Biochemist: A phenylalanine on a helix, with arginines for neighbors, marks this site on a bacterial SnoaL-like domain-containing protein. The target sequence is: MVFQLLWTQAVVDPLGEMVARNFVDHLANRDLDRTTALLSAKVNFDGKVVEGEEARSAFLQRTFAAHPASIRFSRVTVMTGPQAVARFGRPPARLGTLNLDRALVVLARRKIGGLVLVLEEEDRIPGRWRVVALTD

The binder is a nanobody, numbered sequentially along its chain, and it starts as: QVQLAETGGGLVQPGGARTLSCAASESISSLSAMGWYRQAPGKPRELVAEISIFGVAEYGDSLKGRFTISRDNAANTVNLQMNNLAPEDTALYYCNAIRIPGLSFDQYWGQGTQVTVSS

Backbone model:
């Protein structure tokens, strides 16, 4: 009973949570290389699908330039896709078709505003979580 | 844009109870979640409770089940019932709201209301 209750309350995959929190930390520290390394090969940036190492890196560089002051997240919440939908509803259509049944959804809150991330396991490789979509 | 107004703060004896209320300048049904944070002197602001538009609540780790958050759509408020208050609950309590619509992640804060639990 107690073990099952603790497990159901913490359904988020621990490896996925670690990747999500590492991504947020790398982004906050403006670490381009480590942030880029956790992106999927194809990423939906707020409705724009970006492929390739140079294009993804360039997008992050523009993001860093747009936030020259500290990118500090005061609260990071990691949820399964079903938990996020039950709590906040379906994500915007511009993020395309997401496999929310197997995804993690992250809300990274700043003092004003925040960031929404979606992570999925890279095809058929358990534990290999990558960011597939983000929007602010 | 969205203005939040807290009420219900003040002085409380240890073991007492108090309800905080937060009114929003627009329908709370237009906000993805609303909640309460608190900040004691010299400490970081911490989550107390949050309730989503669909009624899913989350509580801060330090509360031990003593606090309950609820929505009152008729009054257009989000309320925090605080029971068995102790001196360590003394803080400035802030209402918070977020909107997670498709274009931007918006976050709003009230000015805060002081709750003081005398030892």
């Amino acid at each position: 009973m107690v073990f099952q209750l603790l497990w159901t309350q913490a359904v988020v995959d621990p490896l996925g949570e670690m990747v999500a929190r590492n991504f947020v930390d790398h982004l906050a520290n403006r670490d381009l290389d480590r942030t880029t390394a956790l992106l999927s090969a194809k990423v939906n940036f707020d409705g724009k699908v970006v492929e390739g190492e140079e294009a993804r890196s360039a997008f992050l560089q523009r993001t860093f330039a747009a936030h020259p002051a500290s990118i500090r997240f005061s609260r990071v919440t990691v949820m399964t896709g079903p938990q996020a939908v039950a709590r906040f509803g379906r994500p915007p259509a511009r993020l395309g078709t997401l496999n929310l049944d197997r995804a993690l959804v992250v809300l990274a809150r700043r003092k004003i505003g925040g960031l929404v991330l979606v992570l999925e396991e890279e095809d058929r490789i358990p534990g290999r979580w990558r960011v597939v979509a983000l929007t602010d | 844009q969205v203005q939040l107004a807290e009420t219900g703060g003040g002085l409380v004896q240890p073991g007492g109870a108090r309800t905080l209320s937060c009114a929003a300048s627009e329908s709370i049904s237009s906000l993805s979640a609303m909640g309460w944070y608190r900040q004691a002197p010299g400490k970081p602001r911490e989550l107390v409770a949050e309730i989503s538009i669909f009624g899913v609540a989350e509580y801060g780790d330090s509360l031990k089940g003593r606090f309950t958050i609820s929505r009152d759509n008729a009054a257009n408020t989000v309320n925090l019932q605080m029971n068995n208050l102790a001196p360590e609950d003394t803080a400035l309590y802030y209402c918070n709201a977020i909107r997670i619509p498709g274009l931007s992640f918006d976050q709003y804060w009230g000015q805060g209301t002081q709750v003081t639990v005398s030892s």

Structural biologist: Every structure and outcome here is computed, with binding judged from predicted interfaces rather than measured. That phenylalanine is target F88. Initially, the binder's CDR2 loop meets it and target R75, R87 and R109, while CDR3 reaches across to the strands carrying target L107 and V116. Each candidate is made from the best design so far, the parent.

Biochemist: Binder F105, in CDR3, rests against target L107, R109, G113, G114 and V116. What does F105->Y do?

Structural biologist: It scores below the parent. The tyrosine keeps target L107, G113 and G114 but loses R109 and V116, so the added hydroxyl probably fits this largely nonpolar patch poorly.

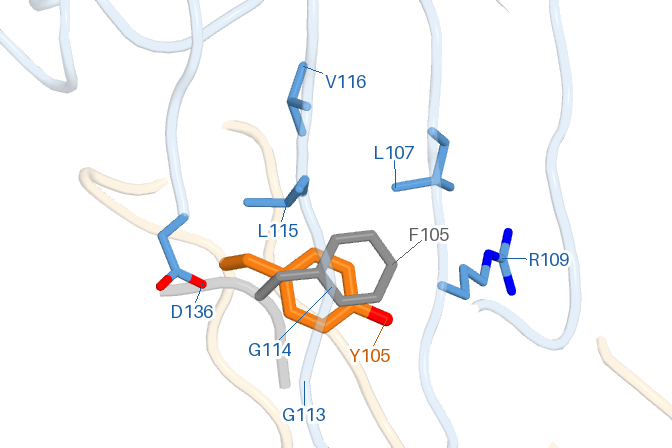
Binder F105->Y, with the old side chain gray, the new one orange, and target residues including L107, R109 and V116 blue. Each close-up shows one of several predicted models, with close polar atoms joined by dashes; the description keeps to bonds found in a majority of the models.

Biochemist: Binder E50 and E58 form salt bridges with target arginines, S52 hydrogen-bonds to the target R87 backbone, and S32 grazes target F88. What about S32->R/E50->S/S52->I/E58->A?

Structural biologist: That comes out far behind in the prediction, with no reliable placement on the target. Removing two acids and adding an arginine plausibly suits this positive surface badly, though no change is tested alone.

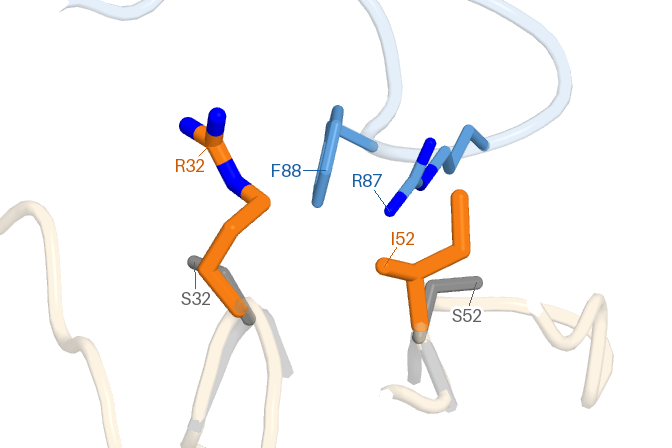
Binder S32->R/S52->I, overlaid on the parent's pose beside target R87 and F88.

Biochemist: In CDR3, binder Q107 hydrogen-bonds to the backbone of target R110 and G113. How does Q107->I fare?

Structural biologist: The modelled interface improves, and this becomes the parent. Isoleucine lies against target R109, I112 and G113, although binder F105 loses its contact with G113. Nonpolar packing along this target loop seems worth more than the glutamine's hydrogen bonds.

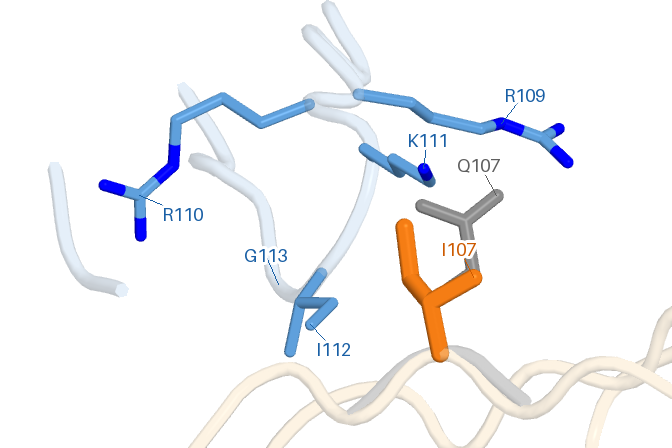
Binder Q107->I beside the target stretch from R109 to G113.

Biochemist: Consider A33->N/S52->P/G102->V/F105->T. Binder A33 skims target F88, S52 bonds to target R87, the G102 backbone bonds to target R94, and F105 covers the target strands.

Structural biologist: Together they are expected to hurt badly, and the binding pose becomes uncertain. Proline removes a hydrogen-bonding hydroxyl and threonine removes an aromatic ring, but any of the four changes could contribute.

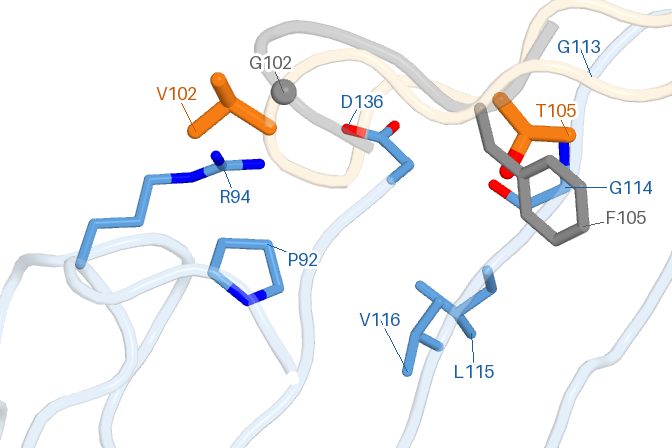
Binder G102->V/F105->T, superimposed on the parent's pose near target P92, R94, G114 and V116.

Biochemist: And L31->F/F54->N/I98->L/P101->R? Binder L31 has no stable contact, F54 leans on target F88, I98 brushes target F88 and R109, and P101 sits against target V116.

Structural biologist: This candidate scores above the parent, and all four changes carry forward. Binder N54 hydrogen-bonds to the backbone of target A86 and R87, while F31, L98 and R101 touch little or nothing. Elsewhere, binder S32 gains target F88, and binder L103 gains target D46 and L95. Some links go: binder E50 to target R87, binder I100 to target L107, and the bond from binder G102 to target R94. An amide meeting exposed helix backbone is an attractive explanation, but the credit belongs to the set.

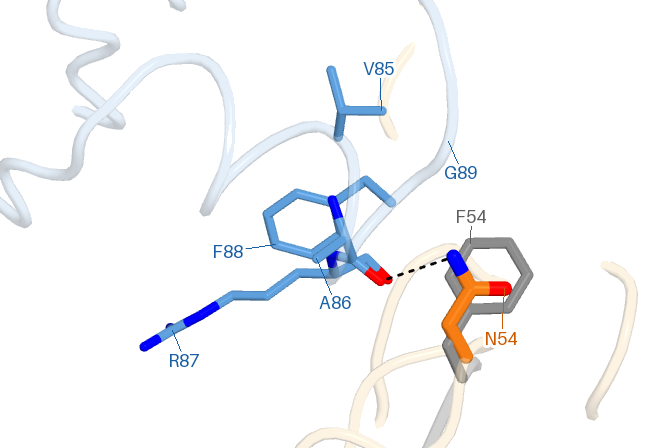
Binder F54->N alongside target A86, R87 and F88.

Biochemist: Binder I100, in CDR3, presses on target F88. What follows from I100->V?

Structural biologist: The modelled interface deteriorates sharply. Valine loses target F88 and only grazes target V116. It is just one carbon smaller, which suggests that reach matters at this position.

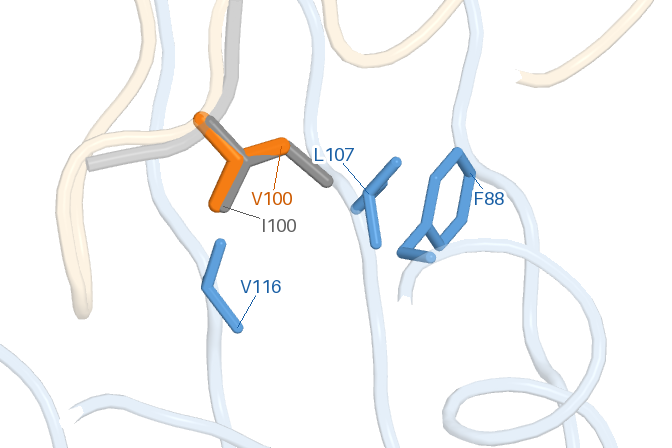
Binder I100->V among target F88, L107 and V116.

Biochemist: Take V56->I/I100->Y/G102->K/F105->L. Binder V56 contacts target R87, I100 contacts target F88, G102 lies lightly by target R94, and F105 spans the target strands.

Structural biologist: The combination is computed to be strongly unfavorable. Binder I56 keeps target R87, Y100 reaches target F88, R90, P91, P92 and V116, and the K102 backbone bonds to target R94. However, binder L105 covers less of the strands, and binder L103 loses its packing and backbone bond with target V116. Those losses may outweigh the new contacts.

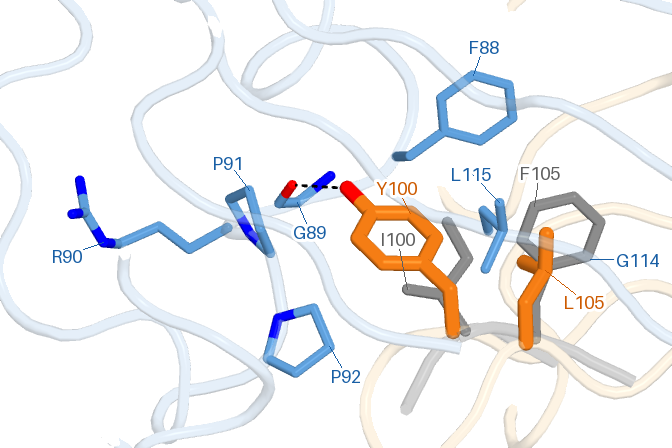
Binder I100->Y/F105->L with target F88, R90, P92 and G114.

Biochemist: What happens with S32->V/E50->S/L98->R/G102->T? Binder S32 now rests on target F88, E50 pairs with target R75 and R109, and L98 and G102 make only glancing contacts.

Structural biologist: It scores far below the parent, and no trustworthy pose emerges. Losing an acid while placing an arginine near target R109 could cause repulsion, and threonine may constrain the CDR3 loop.

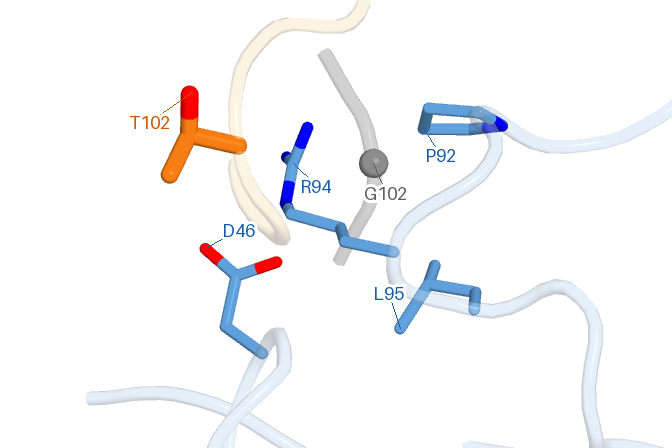
Binder G102->T, placed on the parent's pose near target D46, P92, R94 and L95.

Biochemist: Binder S32, S52 and N54 line the target helix from A86 to F88, and binder D106 skirts target I112 and G113. How about S32->L/S52->Q/N54->Y/D106->F?

Structural biologist: These changes are expected to hurt greatly, leaving the complex without a dependable arrangement. All four enlarge a side chain, so crowding where short polar groups meet the target backbone is a reasonable guess.

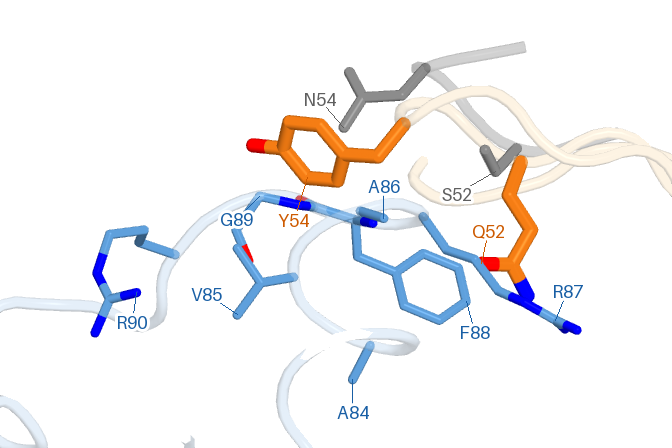
Binder S52->Q/N54->Y, overlaid on the parent's pose along target A84 to R90.

Biochemist: Suppose the candidate is I53->G/L98->Q/G102->R/F105->W. The first three binder residues touch the target only faintly, while F105 lies across its strands and shares a backbone hydrogen bond with target G114.

Structural biologist: It falls far behind in the prediction, and its position on the target is unresolved. Tryptophan might be too bulky, or arginine might disturb the loop, but the effects cannot be separated.

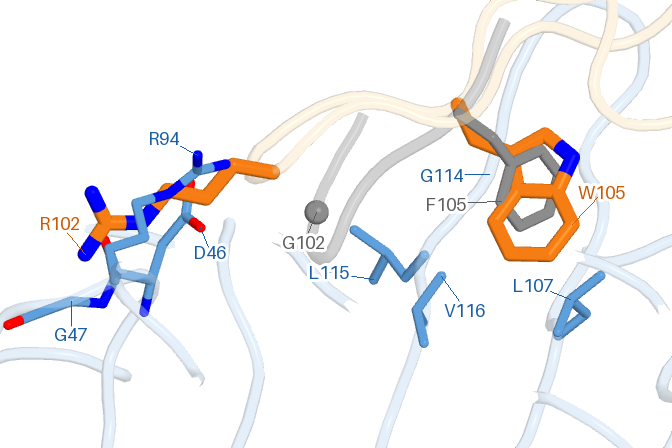
Binder G102->R/F105->W, set on the parent's pose with target D46, R94, L107 and V116.

Biochemist: Binder G102 brushes target P92, R94, L95 and V116, and binder S104 brushes target G114 to V116 and T135. What does G102->Y/S104->P give?

Structural biologist: A large deterioration in the modelled interface. Neither new residue holds a steady contact, and binder L103, between them, loses target D46 and L95. Binder E50 regains target R87, but binder N54 loses its bond there. Replacing flexible glycine and adding rigid proline probably reshapes the loop.

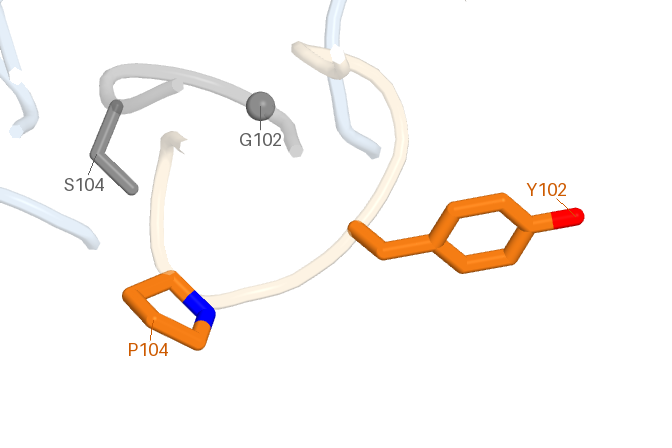
Binder G102->Y/S104->P, with the parent superimposed on the candidate's pose.

Biochemist: And L98->I/S104->Q? Binder L98 just reaches target L107 and R109, and S104 has those same light contacts.

Structural biologist: That pair scores well below the parent, by a large margin. Both new side chains remain marginal to the interface. Binder I100 gains target L107, but binder L103 loses target D46 and its backbone bond to target V116, and binder N54 loses its bond to target R87. The cost looks indirect, perhaps through loop positioning.

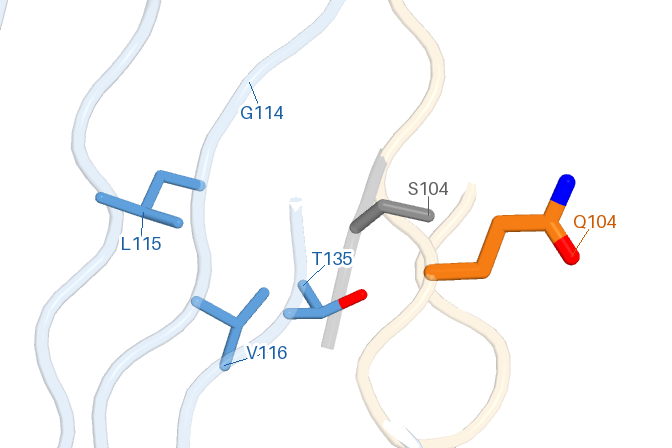
Binder S104->Q near target G114, L115, V116 and T135.

Biochemist: In CDR2, binder S52 bonds to the target R87 backbone and nestles against R87 and F88, which binder I53 only skims. Where does S52->Y/I53->Q land?

Structural biologist: Behind the parent in the prediction. Binder Y52 keeps the packing without the hydrogen bond, and Q53 stays peripheral. Target R87 also loses its bond from binder N54 and its contact with binder V56. The larger ring may push CDR2 away from the helix.

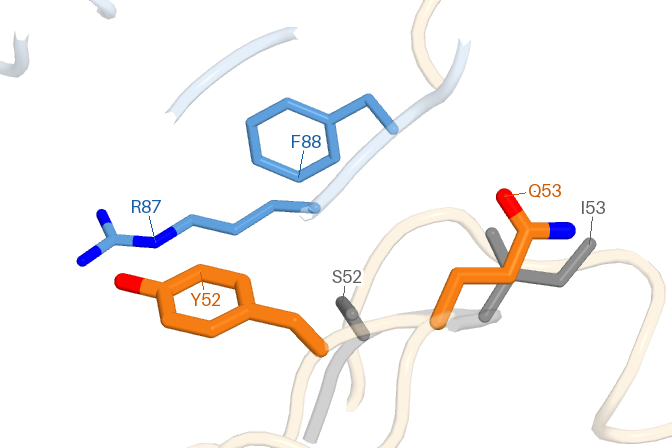
Binder S52->Y/I53->Q facing target R87 and F88.

Biochemist: What of E50->D/S52->M/L98->T/D106->A? Binder E50 bridges target R75 and R109, S52 bonds to target R87, and L98 and D106 sit at the fringe.

Structural biologist: It is computed to be highly unfavorable, with no convincing pose. Aspartate keeps the charge but may fall short of the arginines, and methionine cannot replace serine's hydroxyl. Neither explanation is tested separately.

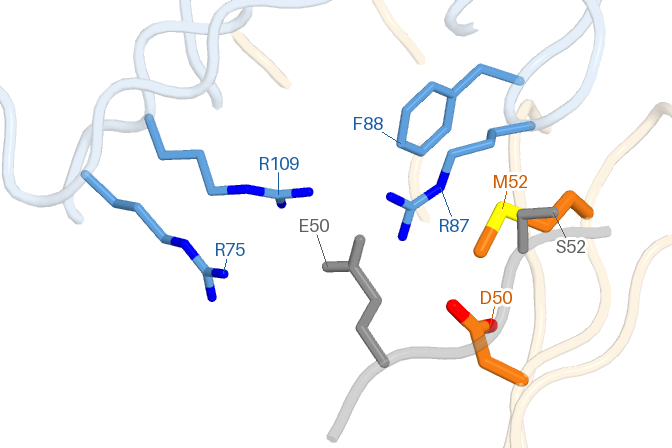
Binder E50->D/S52->M with target R75, R87, F88 and R109.

Biochemist: How does G102->T do alone, given that the binder's glycine only grazes target P92, R94, L95 and V116?

Structural biologist: By itself it is expected to hurt severely. Threonine settles against target P92 and R94, and binder E50 regains target R87. Yet binder L103 loses target V116 and A133, and binder S32 loses target F88. Glycine probably permits a loop shape that seats its neighbor, which fits the poor showing of every candidate that replaces it.

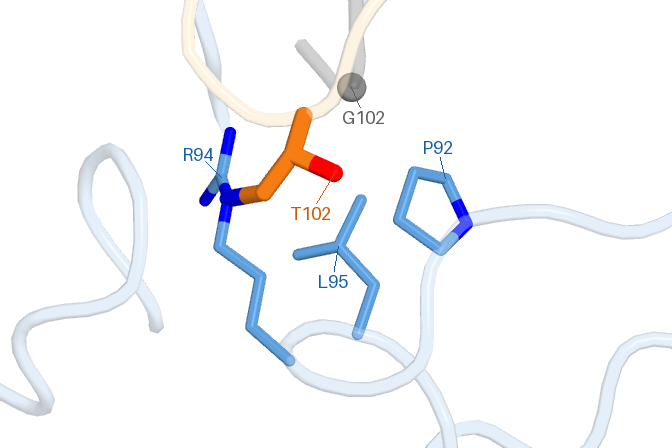
Binder G102->T next to target P92, R94 and L95.

Biochemist: Binder A33, in CDR1, hardly reaches target F88, while binder I100 rests on it. What about A33->L/I100->F?

Structural biologist: This comes out ahead in the prediction and becomes the parent. Binder L33 now packs against target F88, and binder F100 spans target F88, L107 and V116. The link from binder N54 to target R87 becomes a bond between backbones. The larger nonpolar side chains likely fill the space between helix and strands better, though their separate shares are unknown.

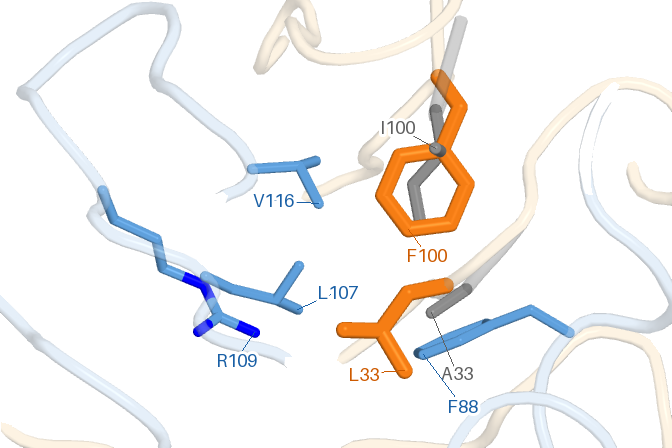
Binder A33->L/I100->F amid target F88, L107, R109 and V116.

Biochemist: Then consider S32->W/I53->V/N54->T/L98->I. Binder S32 contacts target F88, N54 bonds to target A86 and R87, and I53 and L98 make slight contacts.

Structural biologist: It scores far below the parent and cannot be placed with confidence. Tryptophan may crowd target F88, and threonine may miss the backbone that asparagine reaches, but both ideas are inferences.

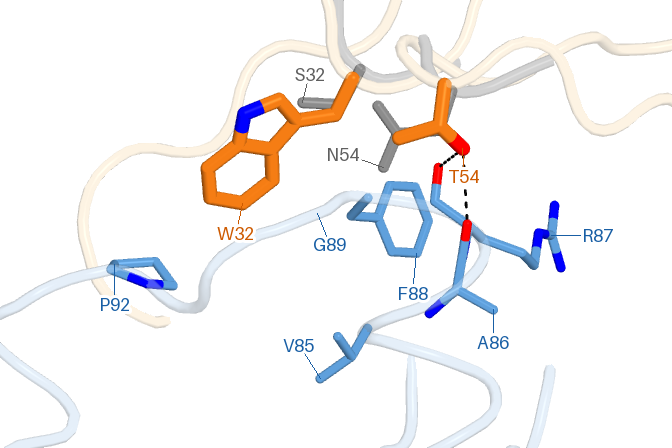
Binder S32->W/N54->T beside target A86, R87, F88 and P92.

Biochemist: Which design is best overall?

Structural biologist: The one carrying L31->F/A33->L/F54->N/I98->L/I100->F/P101->R/Q107->I. It scores far above the start, and its interface is predicted with confidence. Its sequence is: QVQLAETGGGLVQPGGARTLSCAASESISSFSLMGWYRQAPGKPRELVAEISINGVAEYGDSLKGRFTISRDNAANTVNLQMNNLAPEDTALYYCNALRFRGLSFDIYWGQGTQVTVSS

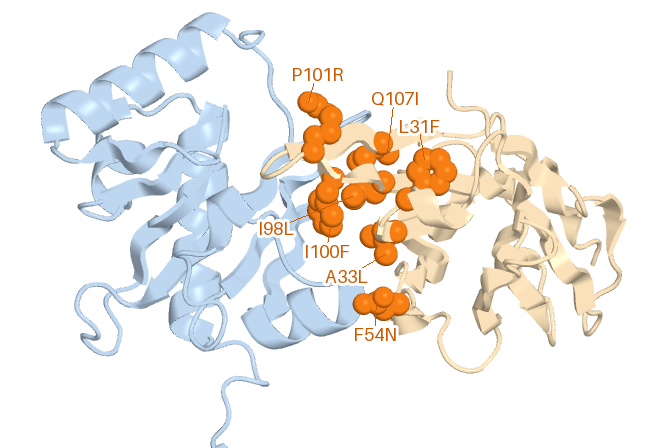
The final complex, with the target pale blue, the binder pale orange, and side chains that differ from the start as orange spheres.

Biochemist: So what does this target want from a binder?

Structural biologist: The predictions favor a nonpolar center with polar contacts around it. Binder L33 and F100 cover target F88, with F100 extending to target L107 and V116. Binder L103, F105 and I107 add hydrophobic packing while their backbones bond to target V116, G114 and I112, respectively, and binder W109 bonds to the target K111 backbone. At the helix, they favor short polar side chains, binder S52 and N54, for the backbone of target A86 and R87. Binder E50 supplies an acid for target R75 and R109, supported at R75 by binder Y37.

On the binder, they argue against shrinking position 100, adding a hydroxyl to F105, or replacing G102, which seems to matter for loop shape despite touching so little. Less certainly, because those changes come in groups, they also disfavor losing E50, enlarging S32 or S52, and altering S104. A new contact appears to be a poor trade when it unseats L103 from the target strands.